Designing a nanobody against phosphoribosyl-dephospho-CoA transferase

A tryptophan on an alanine-rich helix is the landmark of this site on the target, phosphoribosyl-dephospho-CoA transferase. The binder is a nanobody with binding loops CDR1, CDR2 and CDR3, numbered sequentially rather than by an antibody scheme. All structures and outcomes here are computed predictions, and real binding may differ.

Target sequence: MAGRHALVWLRADAPSQALTPGAQPRLQAWFAAGFPAVVARRDGAEQPGQVRLGVPLPPAQGKQRIALCAQVSDIARSVPALALPEVISHAPPQWQAALHALQAQATAIGMQPRVFGSFAFQAVTGLPYVHAASDVDLLWTLDTPTQAHAVVTLLQQWEHVTARRADGELLLPDGNAVNWREYAGDAQQVLVKRNDGCRLLPRTALFPERCAA

Starting binder: QVQLVESGGALVQPGGSLRLSCAASGFTFRIGGMRWYRQAPGKEREWVAAISRFVGLTTYEDSVKGRFTISRDDARNTVYLQMNSLKPEDTAVYYCAAYYAEWDPDSGEILFYTHWGQGTQVTVSS

Predicted complex (target, then binder):
Amino acid sequence: MAGRHALVWLRADAPSQALTPGAQPRLQAWFAAGFPAVVARRDGAEQPGQVRLGVPLPPAQGKQRIALCAQVSDIARSVPALALPEVISHAPPQWQAALHALQAQATAIGMQPRVFGSFAFQAVTGLPYVHAASDVDLLWTLDTPTQAHAVVTLLQQWEHVTARRADGELLLPDGNAVNWREYAGDAQQVLVKRNDGCRLLPRTALFPERCAA
Amino acid sequence: QVQLVESGGALVQPGGSLRLSCAASGFTFRIGGMRWYRQAPGKEREWVAAISRFVGLTTYEDSVKGRFTISRDDARNTVYLQMNSLKPEDTAVYYCAAYYAEWDPDSGEILFYTHWGQGTQVTVSS
């Protein structure tokens, strides 16, 4: 099953049940238009074979999100969160220089960030999700503290130079994700997100000793 | 206004190939995506393939996977359906449809639109 932040297209005739009151007709129209949902963190109430999905709405309706459940068997296609180059051309013009710089700096440290949130949904729908004060939500898959520190340094410098804001997560070994700003801080425990929930872990547990390869 | 014109439908033998075209006006892939549907005599219209406005995201109905390929030419505002290894059960009128959404700042709602072409006949006969 696709992990958190993956984009999911349902089969054309697949049933889906809105968990957000009154949202069923809009949800039906959304999928009829061929738009995807995003995989959400499970909360433990899901029936066997169900997946928790979300449909984020454009910011002019607040930062509302239609919550829904669907059957895994009704997924026609899933893709991981989009790579940054896949979304840059869909972002507003005032973001282009900053996003190209971000991609170039990521390449220079051997990393490829993926994008979720408003930038991803603007790319796949064409609706106006992104504005001048938006955050670019990034997902960084990495294995070592050295890589995590390189990403933190990159993002701090990028924000300083561009006056743009990055949000998002470091995806660690064993499927744990932590917010990059929280990782950059000094807290002894950090909030870790997983596909099946979230919990506090000691900072020292974020990069567990590997089995002998 | 959105107009969709399908072409390329023909009579072919089983195992043959055809390429269908759907030329669009009043619509661009910057604002929406396209789907192919088909309707066999006495049956309900069924979707066949979709190409989203986002680059490279294509989906297919199971019975046509590996045989049909949807593609687009952004410069010509045209979507194609390449149909290979055609079978008698592929006989149908093939329709393209444009799907898009617009933000209405006055109502604060997302407006969803679907526009259909007139169809082109594909007949696969032994």

Each trial makes replacements in the reference, the best design so far, and is compared with it.

Problem 1. Up, down or flat: predicted binding after Tyr99Arg and Gly108Pro in CDR3?

Solution. Down. Binder Tyr99 rests against target Ala33, while Gly108 has no consistent contact. The variant cannot be placed reliably. Either a charge beside a nonpolar residue or a stiffened loop could be responsible.

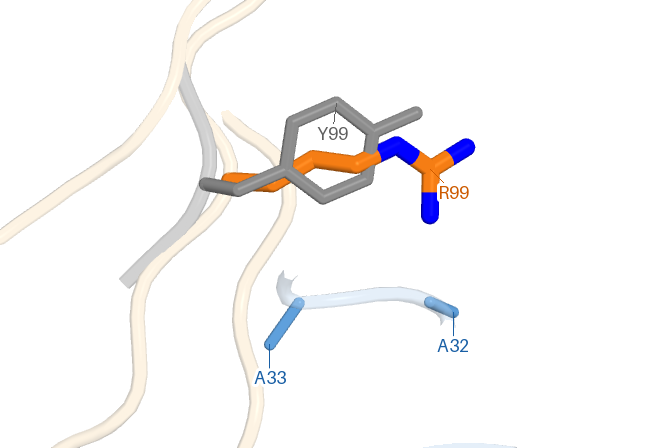
Tyr99Arg with target Ala32 and Ala33, showing the old side chain in gray, the new in orange and target residues in blue. Each close-up shows one of several predicted models, with close polar atoms joined by dashes; only those that persist from model to model count as bonds in the text.

Problem 2. Are Arg53His in CDR2 and Ala101Asp in CDR3 bad news for binding?

Solution. Yes, very bad news in the prediction. Binder Arg53 hydrogen-bonds to the backbone of target Ala123 and lies along Val124, Thr125 and Gly126. Binder Ala101 touches target Phe35. The variant's placement is uncertain. Histidine may lack reach, and aspartate may suit an aromatic neighbor poorly, but their effects cannot be separated.

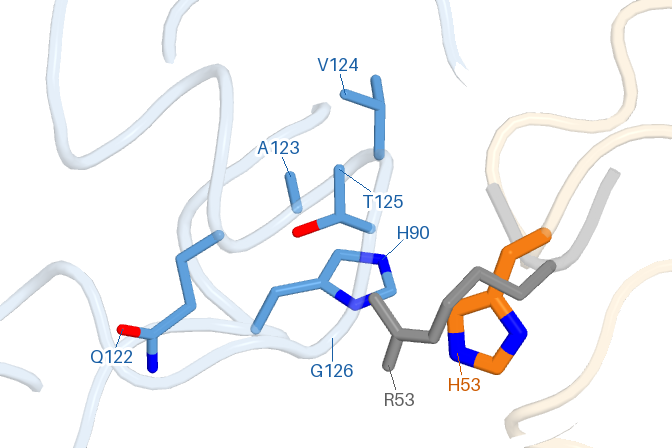
Arg53His, overlaid on the earlier pose, with target His90 and Gln122 through Gly126.

Problem 3. Is binding lost with Phe54Gly in CDR2?

Solution. Yes, predicted binding declines sharply. The binder's ring nestles among target Leu82, Glu86, His90, Ala123 and Val124. With glycine, no dependable arrangement emerges, probably because this largely nonpolar patch loses its cover.

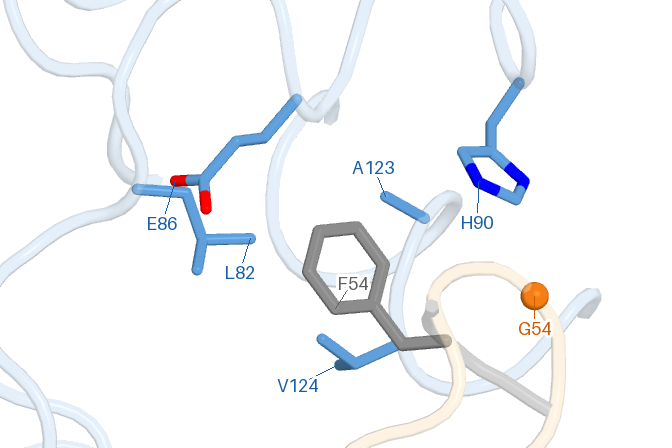
Phe54Gly, overlaid on the earlier pose, with target Leu82, Glu86, His90, Ala123 and Val124.

Problem 4. Up, down or flat: predicted binding after Phe112Val in CDR3?

Solution. Flat, so the reference keeps phenylalanine. Binder Phe112 covers target Ala29, Trp30, Ala33 and Phe35, whereas valine reaches only Ala33. Binder Arg53 also leaves target Val124 and Thr125. A smaller hydrophobic group apparently suffices.

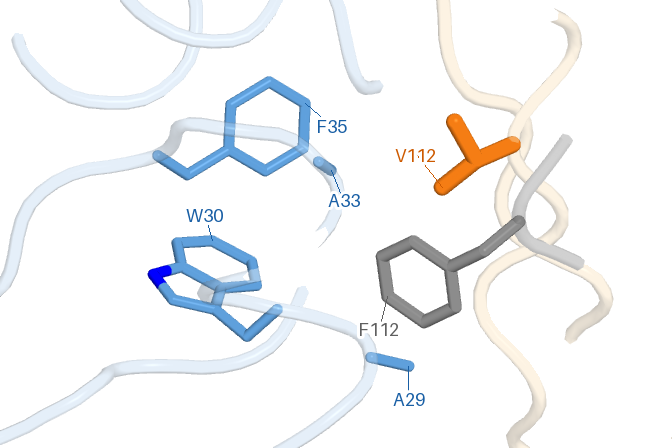
Phe112Val with target Ala29, Trp30, Ala33 and Phe35.

Problem 5. Is Phe112Ser bad news for binding?

Solution. Yes, expected binding is far weaker. The ring lying against the target's Trp30 helix is gone, and the binder has no trustworthy placement. Since valine is tolerated, serine is probably too polar or too small for this greasy surface.

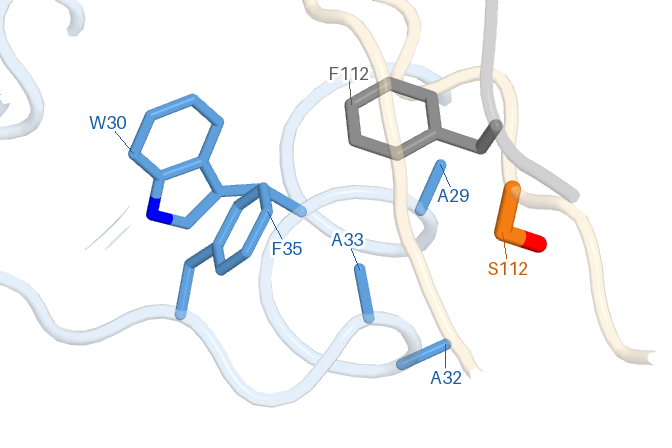
Phe112Ser, overlaid on the earlier pose, with target Ala29, Trp30, Ala32, Ala33 and Phe35.

Problem 6. Is binding lost with Phe54His?

Solution. Yes, modelled binding declines, though less than with glycine. Histidine's contacts are uncertain. A ring may help, but the patch around target Leu82 and Val124 seems to prefer a nonpolar one.

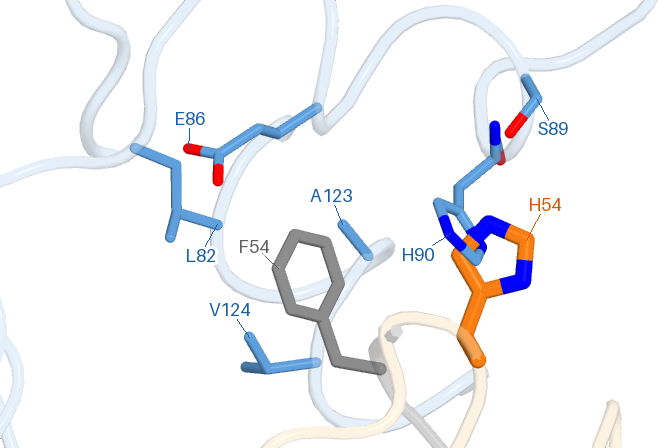
Phe54His, overlaid on the earlier pose, with target Leu82, Glu86, Ser89, His90, Ala123 and Val124.

Problem 7. Up, down or flat: predicted binding after Thr58Glu in CDR2 and Trp103Phe in CDR3?

Solution. Down. Binder Thr58 grazes target Arg77, and binder Trp103 leans on target loop residues Ala60 and Pro128. The variant's docking is unclear. The smaller ring may cover those loops less well, though the new charge could also matter.

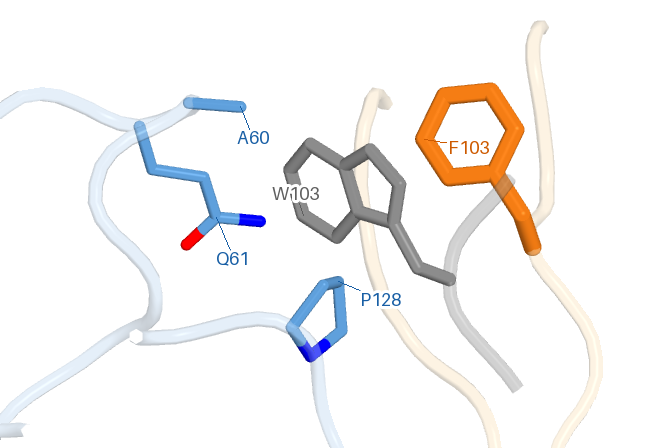
Trp103Phe with target Ala60, Gln61 and Pro128.

Problem 8. Is Gly33Ala in CDR1 bad news for binding?

Solution. No, it is good news for predicted binding, and this becomes the reference. Glycine has no stable contact, whereas alanine touches target Ala33 and their backbones share a hydrogen bond. Binder Arg53 loses contact with target Val124 and Thr125. The methyl group plausibly fills a small gap and steadies the loop.

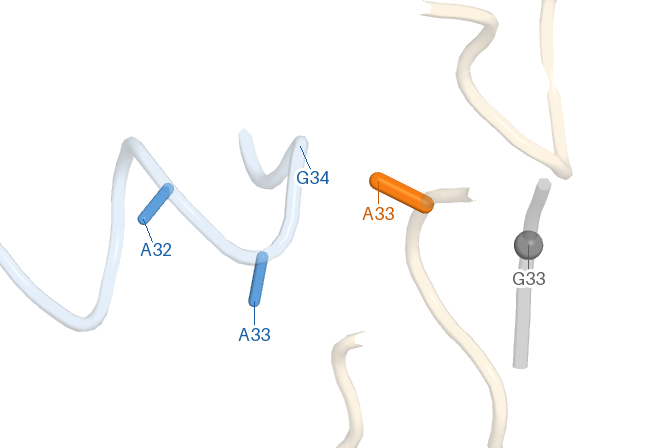
Binder Gly33Ala with target Ala32, Ala33 and Gly34.

Problem 9. Is binding lost with Leu57Phe in CDR2?

Solution. No, predicted binding is preserved, and the reference keeps leucine. Both side chains lie on target strand residues Trp9, Ala76 and Arg77, although binder Tyr99 slips off target Ala33. Leucine seems to supply enough hydrophobic surface already.

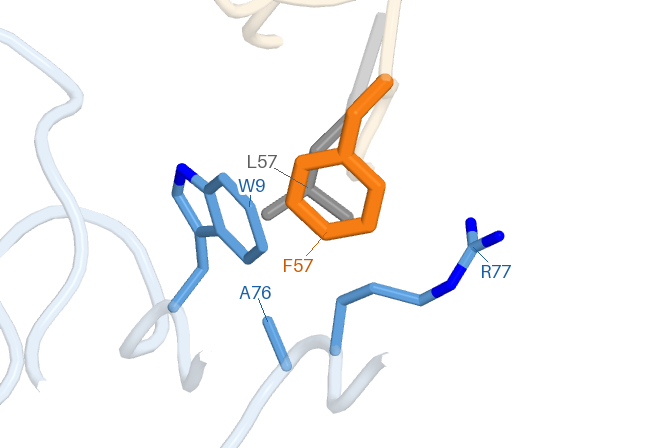
Leu57Phe with target Trp9, Ala76 and Arg77.

Problem 10. Up, down or flat: predicted binding after Arg35Met in CDR1?

Solution. Down. Arginine touches target Ala32 and hydrogen-bonds to its backbone. Methionine makes no lasting contact, perhaps because it lacks arginine's reach and polar tip. Binder Val55 and Ala101 gain contact with target Arg77 and Leu127, respectively, while binder Ala33 and Leu57 lose their packing against target Ala33 and Arg77.

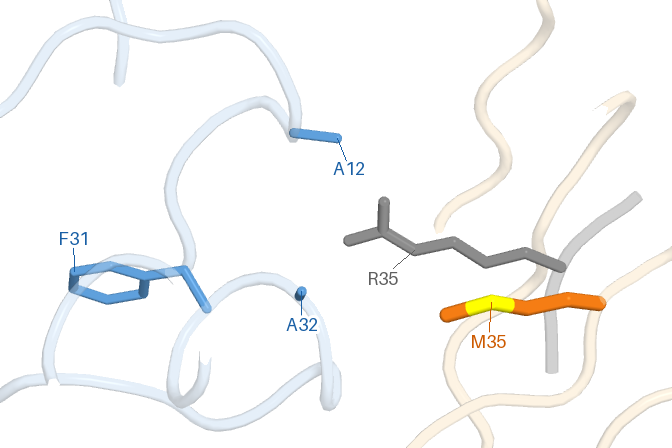
Arg35Met with target Ala12, Phe31 and Ala32.

Problem 11. Is Gly32Met in CDR1 bad news for binding?

Solution. Yes, computed binding falls steeply. Glycine skims target Ala33, Gly34 and Phe35, but methionine finds no regular partner. Binder Ala33 loses its hydrogen bond and packing with target Ala33, although binder Phe112 gains target Phe35. The replacement probably distorts a closely fitted loop.

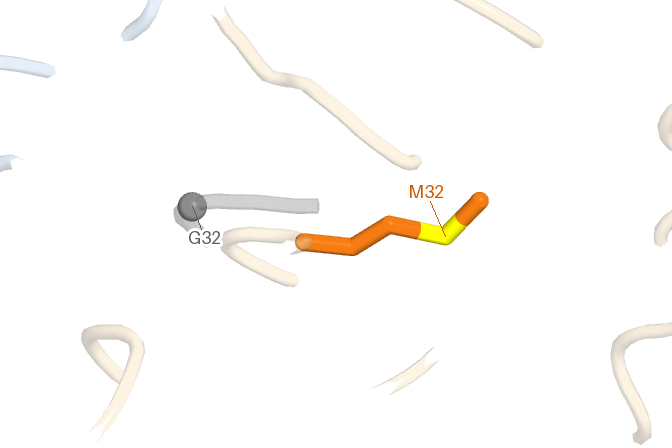
Gly32Met, with the old binder overlaid on the new pose and no target residue near enough to draw.

Problem 12. Is binding lost with Arg35Ser in CDR1 and Glu109Gly in CDR3?

Solution. Yes, predicted binding declines greatly. Binder Arg35 bonds to the backbone of target Ala32, while binder Glu109 only brushes target Arg26. The variant has no reliable position. Losing arginine is a plausible cause, but a looser CDR3 may contribute.

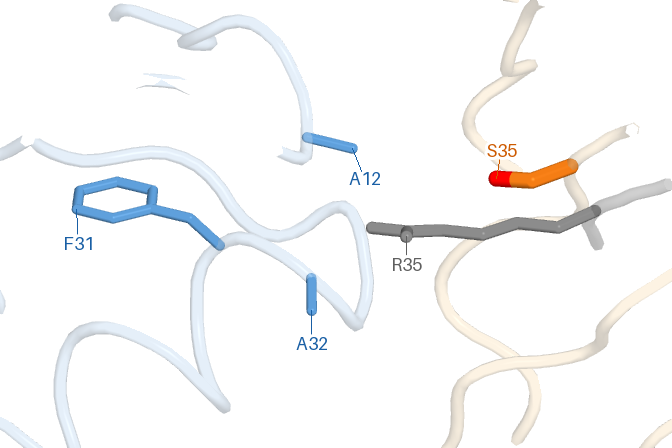
Arg35Ser with target Ala12, Phe31 and Ala32.

Problem 13. Up, down or flat: predicted binding after Ala33Tyr in CDR1?

Solution. Down. Tyrosine touches target Ala33 and Gly34, but the backbone hydrogen bond to target Ala33 disappears. Its bulk may hold the chains apart where alanine lets them meet.

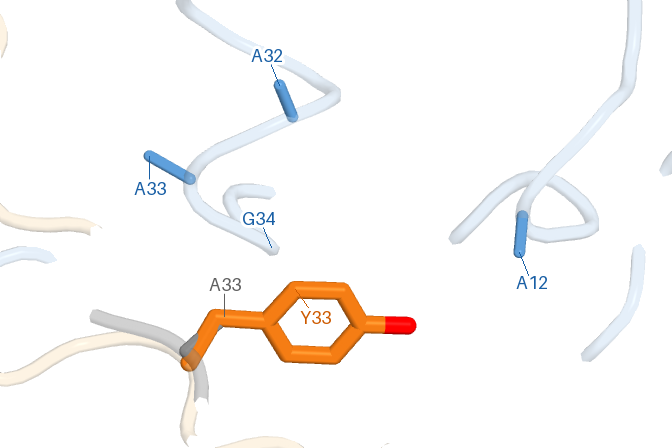
Binder Ala33Tyr with target Ala12, Ala32, Ala33 and Gly34.

Problem 14. Are Ser52Ala in CDR2 and Tyr100Arg in CDR3 bad news for binding?

Solution. No, the prediction brings good news, and both enter the reference. Binder position 52 lightly touches target Trp9 and Gly34 before and after, and position 100 has no persistent contact in either form. The contacts do not explain the gain, and neither replacement can be credited alone.

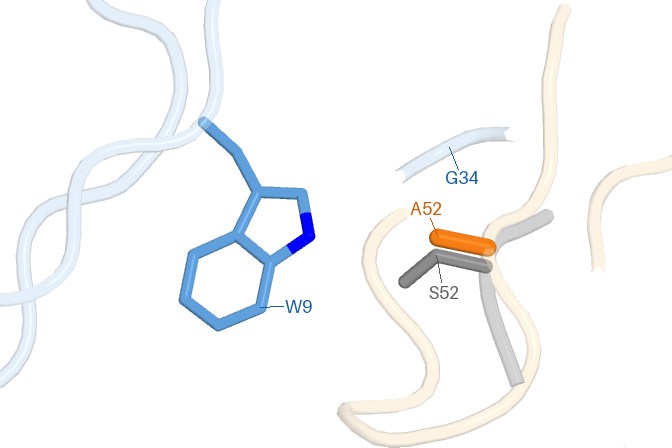
Ser52Ala with target Trp9 and Gly34.

Problem 15. Is binding lost with Arg35Thr?

Solution. Yes, expected binding declines severely. In this reference, arginine lies against target Ala12 and Ala32, and threonine keeps neither contact. It is probably too short, consistent with the milder loss from the longer methionine.

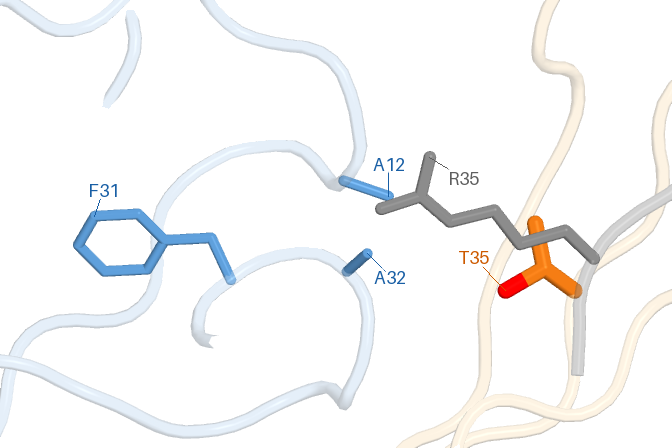
Arg35Thr with target Ala12, Phe31 and Ala32.

Problem 16. Up, down or flat: predicted binding after Phe29Lys in CDR1?

Solution. Up, and the replacement is kept. Neither side chain consistently meets the target, so contacts offer no explanation. An indirect effect on the loop's shape is possible.

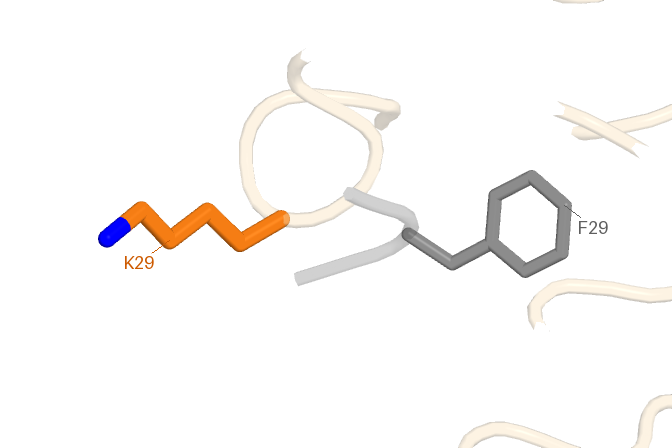
Phe29Lys, with no target residue near enough to draw.

The best design carries Phe29Lys, Gly33Ala, Ser52Ala and Tyr100Arg. It is predicted to bind far better than the starting nanobody, and its interface is modelled with confidence.

Final binder: QVQLVESGGALVQPGGSLRLSCAASGFTKRIGAMRWYRQAPGKEREWVAAIARFVGLTTYEDSVKGRFTISRDDARNTVYLQMNSLKPEDTAVYYCAAYRAEWDPDSGEILFYTHWGQGTQVTVSS

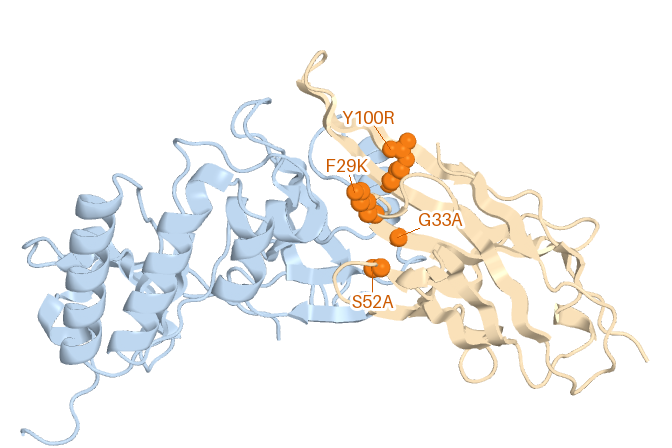
The final complex, with the target pale blue, the binder pale orange and side chains that differ from the start as orange spheres.

The predictions favor a close fit between CDR1 and the helix ending at target Ala33. That means glycine at binder position 32, alanine at 33 with its backbone hydrogen bond, and arginine at 35. In the final model, this arginine touches target Ala32 and bonds to the backbone of target Ala12.

Around that center, they favor hydrophobic side chains. Binder position 54 prefers phenylalanine against target Leu82, Ala123 and Val124. Binder position 57 accepts leucine or phenylalanine against target Trp9, and 112 accepts phenylalanine or valine on the target's Trp30 helix. Binder Tyr99, Ala101 and Trp103 also line the interface, but are tested only in paired replacements. Binder Lys29 and the pairing of Ala52 with Arg100 are favored for reasons the contacts leave open.

In the binder, the predictions argue against bulk at 32 or 33, shorter substitutes for Arg35, glycine or histidine at 54, and a small polar side chain at 112.